# Reshaping a minibinder for superoxide dismutase

Our target is superoxide dismutase, with this sequence: MATRRARPDPDHREDPTVTDTVYTLPDLPYDPGALEPHISARIMALHHDKHHAAYVKGANTALDKLSDIREKGDFSTIAMLEKTLAFHVSGHVLHSLFWTNLSPDGGGVPEGPLADVLDETFGGLPAFRQQMTEAAATIQGAGWALASWEPVAGRLVVQQVHDHQGNHGQGTIPLLAIDAWEHAYYLQYENRKTEFFDAVWNVVNWVDVARRLADARGTATT

Our starting minibinder has this sequence: RLSEEEREQIERAVRRAIDLAEKGDEDAFQAFFSILSRFGAKLFDFLEENPELKEEFFEYFWE

Computed backbone of the complex, before any changes:
């Protein structure tokens, strides 16, 4: 039975420190020019320093606003705030994945258990690339193509995500993401989005994807 | 290819996003992301028709 004794500091309420510590912008794992000519230095710098940074700020701001409405007991904006949170958190998470999914030493072909899973599920790497590229190319509006581990069935799936947070199968674990938002490619590729998707395969970090698969399956990385 | 209704909707959204960015309002990038999400390629068709707005919009969000 919990005691009824008053807390030592019952009215301490401090909001200014919460937003700065929940979500942070990760560094790019390489120089912004490292993915040339496939993704320009200009796009990498803007996409990370402005657009991803804005998702981080928006996620922290939404958390602060949610804390404030809980304190006041005023939930009149709850639907808007929860949607705003999901959007910005998902934007932050998918961009964090995207940077590590790419490498100046990327491209080529996957090996080991990842190659086996791709063979089993899709019939091999060319078929997997085709399905991912078609998923990205046919997104209406803004979104992502994701290859994810579905842990209930124990299999890989490809998903067409709306914005960042929509149409994502619950509990699926993203392994490889292709960004189909126009801010990812427009300054370099304009309306030629399929050229961008084709170029991305030259910089895919298969080592990262393989590690994420092993982690998602709960298998040893040895 | 844009309807007059689509042009009006995009223009209002673009002008609002620019105004928010000019004022340093924290909602500027949320407005920007909403424009990209709602309009996609139609945004760029509109901006090509409106070079002064294109220049200002790019200054705040792409430069």
């Amino acid at each position: 039975m919990a005691t009824r004794r008053a807390r030592p500091d019952p009215d301490h309420r401090e909001d200014p420190t919460v937003t700065d510590t929940v979500y942070t912008l990760p560094d790019l794992p390489y120089d912004p020019g490292a993915l040339e000519p496939h993704i320009s230095a200009r796009i990498m710098a803007l996409h990370h320093d402005k657009h991803h940074a804005a998702y981080v700020k928006g996620a922290n701001t939404a958390l602060d606003k949610l804390s404030d409405i809980r304190e006041k007991g005023d939930f009149s904006t709850i639907a808007m705030l929860e949607k705003t949170l999901a959007f910005h958190v998902s934007g932050h998470v998918l961009h964090s994945l995207f940077w590590t999914n790419l490498s100046p030493d990327g491209g080529g072909v996957p090996e080991g258990p990842l190659a086996d899973v791709l063979d089993e599920t899709f019939g091999g790497l060319p078929a997997f690339r085709q399905q991912m590229t078609e998923a990205a190319a046919t997104i209406q509006g803004a979104g992502w193509a994701l290859a994810s581990w579905e842990p209930v069935a124990g299999r890989l799936v490809v998903q067409q995500v709306h914005d960042h947070q929509g149409n994502h199968g619950q509990g699926t674990i993203p392994l490889l993401a292709i960004d189909a938002w126009e801010h990812a490619y427009y300054l370099q590729y304009e309306n030629r989005k399929t050229e961008f998707f084709d170029a991305v395969w030259n910089v895919v970090n298969w080592v990262d994807v393989a590690r994420r698969l092993a982690d998602a399956r709960g298998t040893a990385t040895t | 290819r844009l309807s007059e209704e689509e042009r009006e909707q995009i223009e209002r959204a673009v002008r609002r996003a620019i105004d928010l960015a000019e004022k340093g309002d924290e909602d500027a990038f949320q407005a920007f992301f909403s424009i990209l999400s709602r309009f996609g390629a139609k945004l760029f068709d509109f901006l090509e028709e409106n070079p002064e707005l294109k220049e200002e919009f790019f200054e705040y969000f792409w430069e």

Every structure and every effect on binding here is computed, so take each as a model's plausible guess and not as a measurement.

## 1. L36→Y

We begin by evaluating L36→Y, and the result is predicted to be a far looser binder than its parent, the starting design. Binder L36 sits on helix 2, against target W181 and H183. With tyrosine there, the binder cannot be reliably placed on the target, so we have no new contacts to read. Perhaps the ring is too bulky for this spot. We keep the parent.

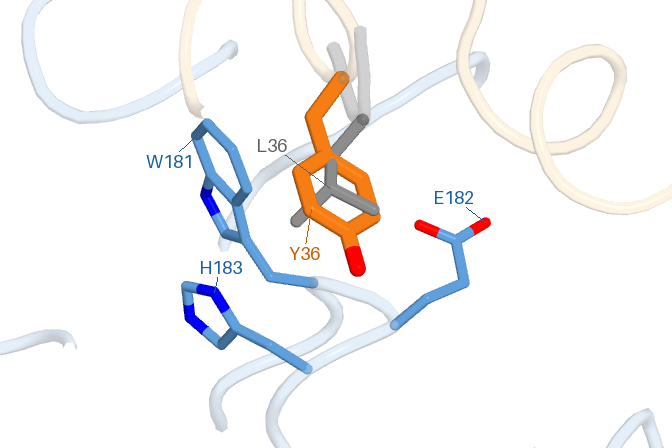
Binder L36→Y near target W181, E182 and H183, with the old side chain in gray, the new one in orange and the target's residues in blue. These views use one predicted model apiece and draw its polar contacts as dashes; only those that persist from model to model count as bonds in the text.

## 2. L36→E and A41→L

One would expect the variant with L36→E and A41→L to bind more tightly than the parent. Binder E36 still rests against target W181 and H183, but adds hydrogen bonds to the H183 side chain and to the backbone of E182 and H183. These may offset the cost of bringing its negative charge near target E182.

On helix 3, binder L41 keeps alanine's backbone hydrogen bond to target E182, while its longer side chain reaches E182, Y186 and N191. Elsewhere, binder F33 gains contact with target W181, and binder F32 eases off target H51. Either mutation could be helping, and we cannot divide the credit. Both go forward in the new parent.

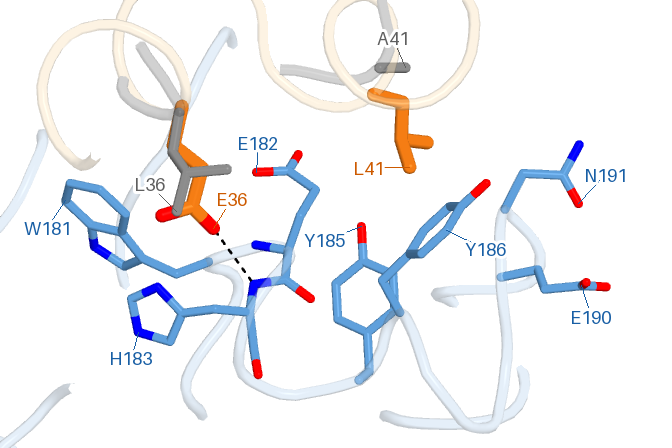
Binder L36→E and A41→L among target residues including W181, E182, H183, Y186 and N191.

## 3. E48→D

For E48→D, predicted binding holds about steady. Binder E48, on helix 3, only grazes target Y186, and the shorter aspartate does the same with the same charge. Binder W62 loses its contact with target H51, at no evident cost. The parent stays.

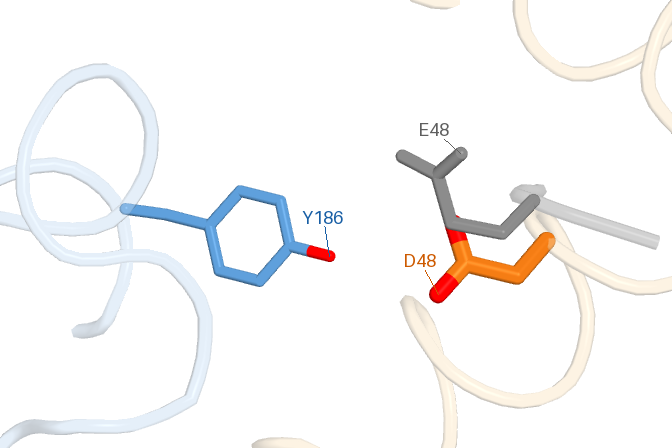
Binder E48→D beside target Y186.

## 4. S37→V and F44→Y

Against the target, the variant with S37→V and F44→Y is predicted to perform far worse than the parent. Binder S37, on helix 2, hydrogen-bonds to target D163 and touches W181. Valine touches both but has no hydroxyl to offer. On helix 3, binder Y44 lies against target E182 and Y186, as phenylalanine does. The salt bridge from binder E26 to target K65 also disappears.

The lost hydrogen bond is a natural suspect, although the two mutations arrive together and either could be responsible. We keep neither.

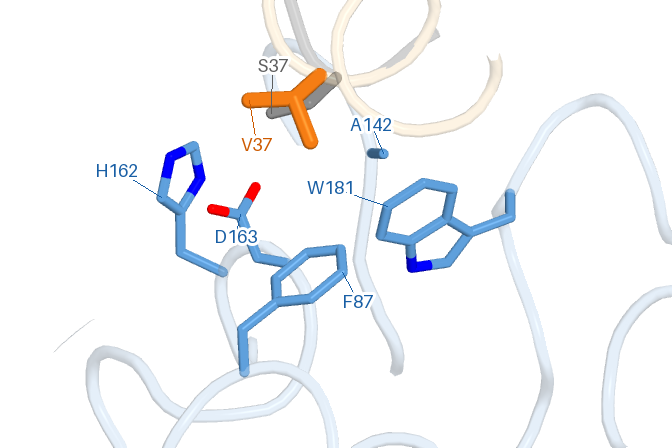
Binder S37→V with target F87, A142, H162, D163 and W181.

## 5. Q30→T and F61→T

The prediction for Q30→T with F61→T reads: affinity-reducing. Locally, little seems amiss. On helix 2, binder T30 retains glutamine's contact with target H88 and adds a hydrogen bond to it. On helix 4, binder T61 preserves the backbone hydrogen bond to target H51.

Binder F33 does lose contact with target H183, which may contribute, but the contacts do not tell us which mutation is costly. Notice that an extra hydrogen bond guarantees nothing. We stay with the parent.

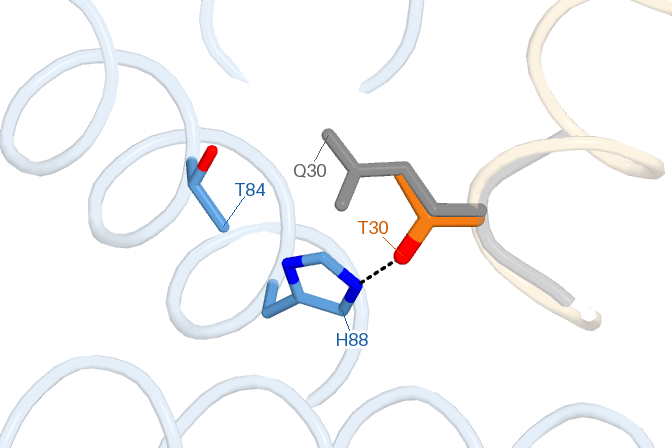
Binder Q30→T near target T84 and H88.

## 6. W62→Q

Now it is W62→Q under evaluation, and the result is modelled as a far looser binder than the parent. Binder W62, in the loop at the end of the chain, leans on target H51, H183 and L187. The glutamine variant yields no trustworthy arrangement of the complex. A plausible reading is that a polar amide cannot replace the nonpolar surface this position supplies. The mutation is dropped.

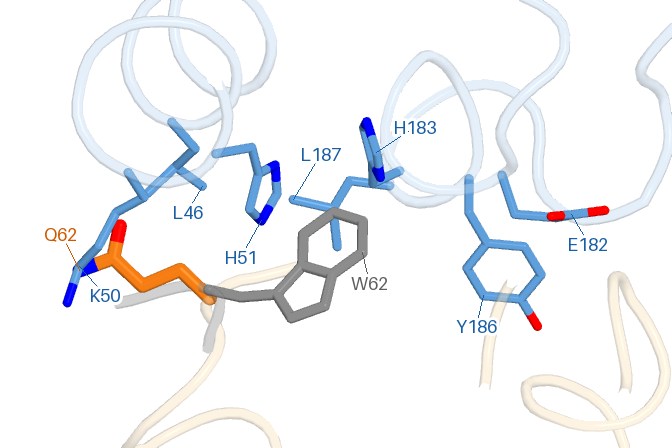
Binder W62→Q, overlaid on the parent's pose, with target residues including H51, H183 and L187.

## 7. F32→L

We would expect the F32→L variant to bind more weakly than the parent. Either side chain at this helix 2 position only brushes target H51, so direct contact explains little. But consider the neighbours: binder F33 loses target H183, and binder E36 loses its hydrogen bond to the H183 backbone, though it also escapes the like charge of target E182. The ring may help hold those neighbours in place. We retain F32.

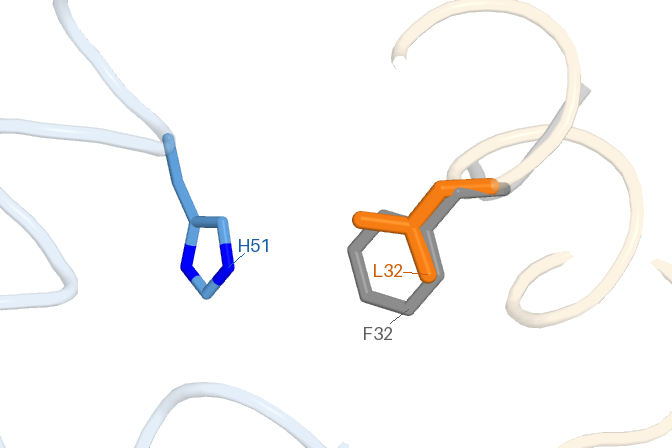
Binder F32→L beside target H51.

## 8. E26→D

With E26→D, computed binding is essentially unchanged. Binder E26, in a loop, forms a salt bridge with target K65, whereas aspartate pairs with target K57. With lysines on offer at both places, an acid of either length apparently finds a partner. The parent is kept.

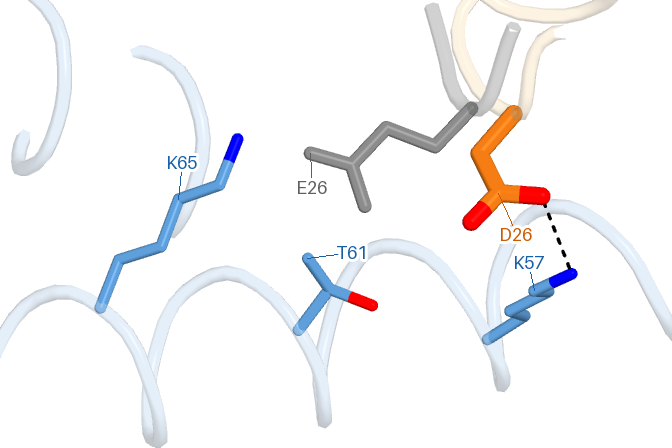
Binder E26→D with target K57, T61 and K65.

## 9. F29→M

In the prediction, the F29→M variant performs roughly on par with the parent. Binder F29, on helix 2, rests on target A54. Methionine keeps that contact and also reaches target K50, while binder Y60 gains a backbone hydrogen bond to the same lysine. A flexible hydrophobic chain seems an adequate substitute for the ring, but the added contacts bring no clear gain, and F29 stays.

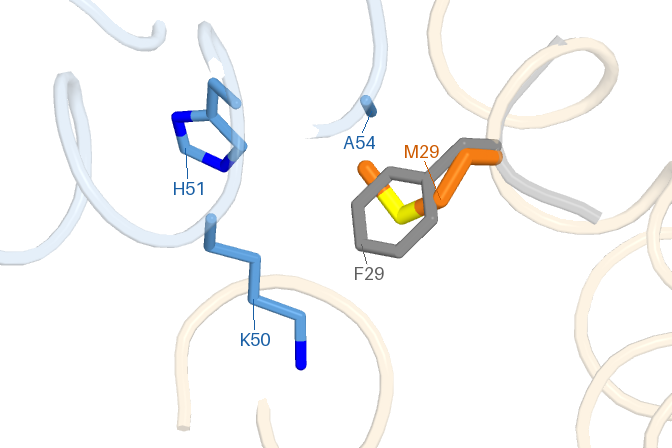
Binder F29→M near target K50, H51 and A54.

## 10. Q30→E and E36→L

Our predicted label for Q30→E with E36→L is strongly affinity-reducing. In the parent, binder Q30 touches target H88, and binder E36 hydrogen-bonds to target H183 and the backbone of E182 and H183. The variant has no dependable placement on the target.

A leucine side chain cannot make those bonds, which fits the idea that E36 matters. Yet the starting design docks with L36, and here we also add a charge at position 30, so we cannot blame leucine alone. Neither mutation goes forward.

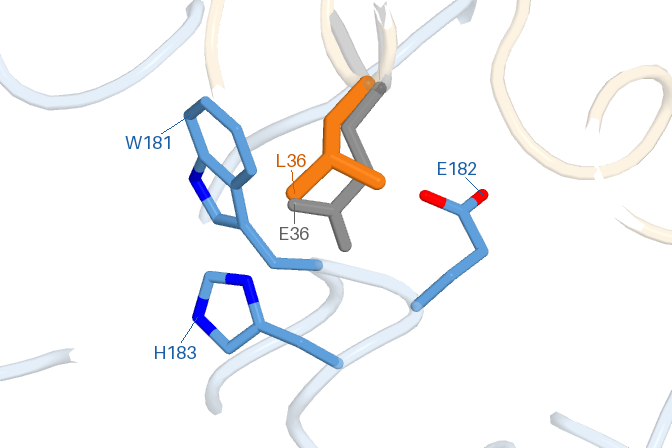
Binder E36→L, overlaid on the parent's pose, with target W181, E182 and H183.

## 11. F44→D and E48→V

Here we evaluate F44→D with E48→V, and get what is predicted to be a much looser binder than the parent. Both lie on helix 3, where binder F44 presses against target E182 and Y186, and binder E48 skims Y186. No convincing complex emerges for the variant. Aspartate would remove an aromatic surface and put a negative charge near target E182, a likely problem, although valine, a poor helix former, may contribute. The parent stands.

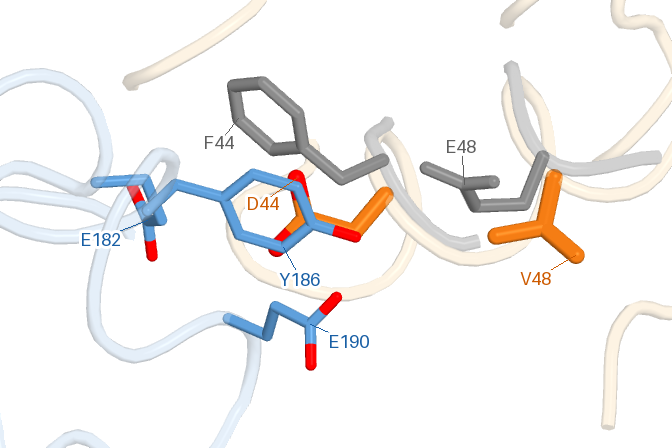
Binder F44→D and E48→V, overlaid on the parent's pose, with target E182, Y186 and E190.

## 12. S37→R

Compared with the parent, the S37→R variant is expected to bind far more weakly. Binder R37 trades serine's hydrogen bond to target D163 for a salt bridge, and touches target F87, D163 and W181. That sounds attractive, and binder F32 even gains contact with target H51.

However, binder E26, F33 and W62 lose their respective contacts with target K65, W181 and H51. The inference is that accommodating such a long side chain disturbs the wider interface. We keep serine.

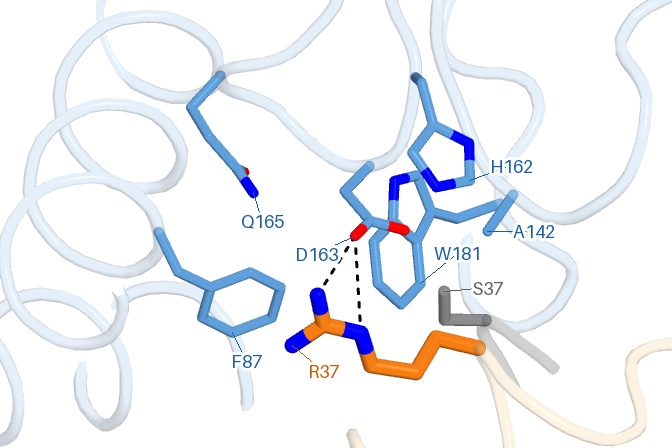
Binder S37→R among target residues including F87, D163 and W181.

## 13. W62→L

For W62→L, predicted binding is higher than the parent's. This binder loop residue gives up tryptophan's contacts with target H51, H183 and L187, and settles against target L46. Meanwhile, binder F29 and F32 both gain contact with target H51, and F32 also reaches H183.

A smaller hydrophobic side chain may let helix 2 sit more snugly. Recall that glutamine is also smaller and fares badly, so nonpolar character seems to matter too. L62 joins E36 and L41 in the new parent.

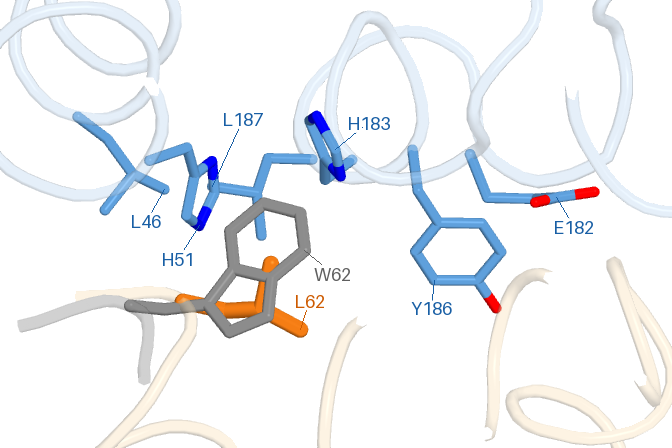
Binder W62→L with target residues including L46, H51, H183 and L187.

## 14. F33→M

Against the target, the F33→M variant is computed to perform far worse than the parent. Binder F33, on helix 2, nestles among target H51, A54, Y55, F87, W181 and H183. Methionine retains only H51 and Y55, suggesting that this largely aromatic pocket needs a broad, flat ring.

Binder F32 also loses target H183, and binder F61 and E63 lose their backbone hydrogen bonds to target H51 and K50. New hydrogen bonds, from binder E48 to target Y186 and from the binder's L62 backbone to target R42, apparently do not compensate. F33 stays.

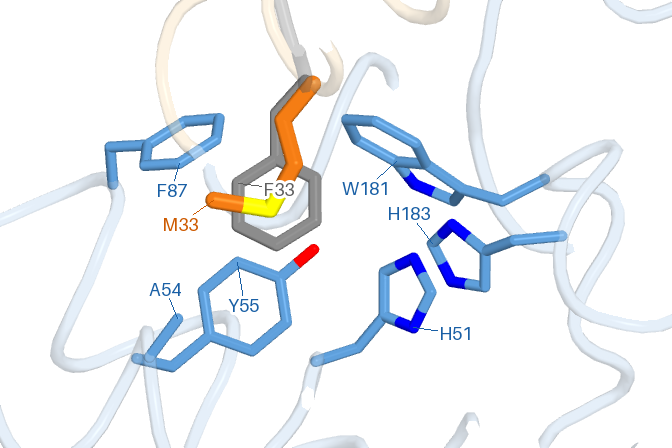
Binder F33→M among target H51, A54, Y55, F87, W181 and H183.

## 15. A13→S

The prediction for A13→S reads: roughly affinity-neutral. Binder position 13 is on helix 1, and neither alanine nor serine makes lasting contact with the target, which probably explains the indifference. We keep the parent.

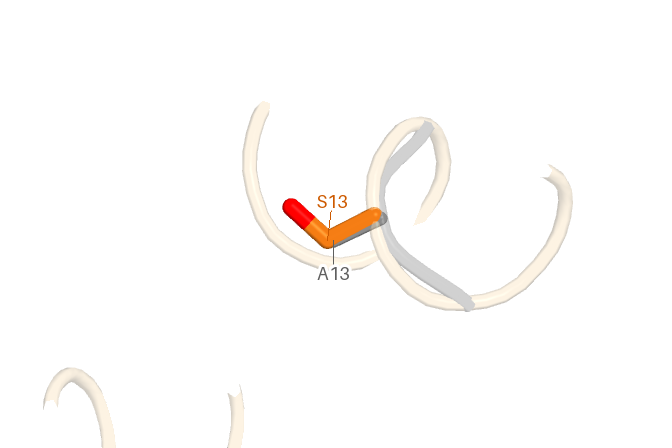
Binder A13→S, with no target residue close enough to be drawn.

## What this target wants from a binder

The best design overall is design 13, carrying L36→E, A41→L and W62→L. It is predicted to bind far better than the starting design, and its interface is modelled with confidence.

Here is its sequence: RLSEEEREQIERAVRRAIDLAEKGDEDAFQAFFSIESRFGLKLFDFLEENPELKEEFFEYFLE

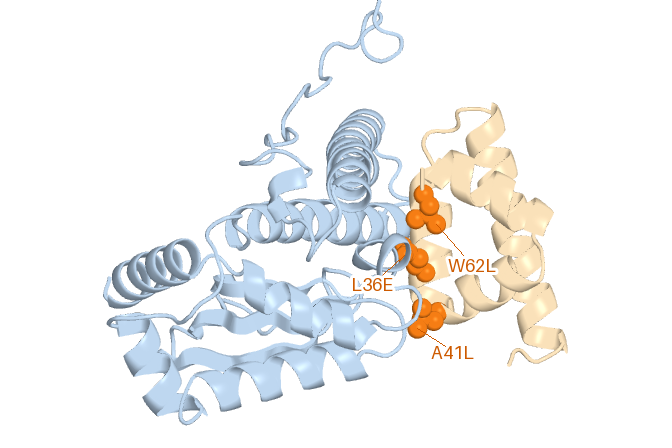
The whole final complex, with the target in pale blue, the binder in pale orange and the side chains changed by L36→E, A41→L and W62→L as orange spheres.

So what do the predictions favor? Binder helix 2 carries the core of the interface. They favor an aromatic ring at position 33, in the pocket around target Y55, F87 and W181, and another at 32, while position 29 also accepts methionine. They favor small, polar serine at 37, facing target D163. Glutamate at 36, hydrogen-bonding to target H183, and leucine at 41, against target E182 and Y186, are supported as a pair.

Around that core, the predictions favor a modest hydrophobic side chain at binder position 62, near target L46, and accept either acid at 26, near the target's lysines. Binder Q30, F44 and F61 are sensible to keep, though the evidence comes only from paired mutations. Positions 13 and 48 tolerate the conservative changes tried.

The predictions argue against tyrosine at binder position 36, arginine at 37, glutamine at 62, and losing the ring at 32 or 33. More tentatively, they discourage valine at 37 and an acid at 44. Above all, they favor preserving the fit around target H51, W181 and H183 over adding an isolated salt bridge or hydrogen bond.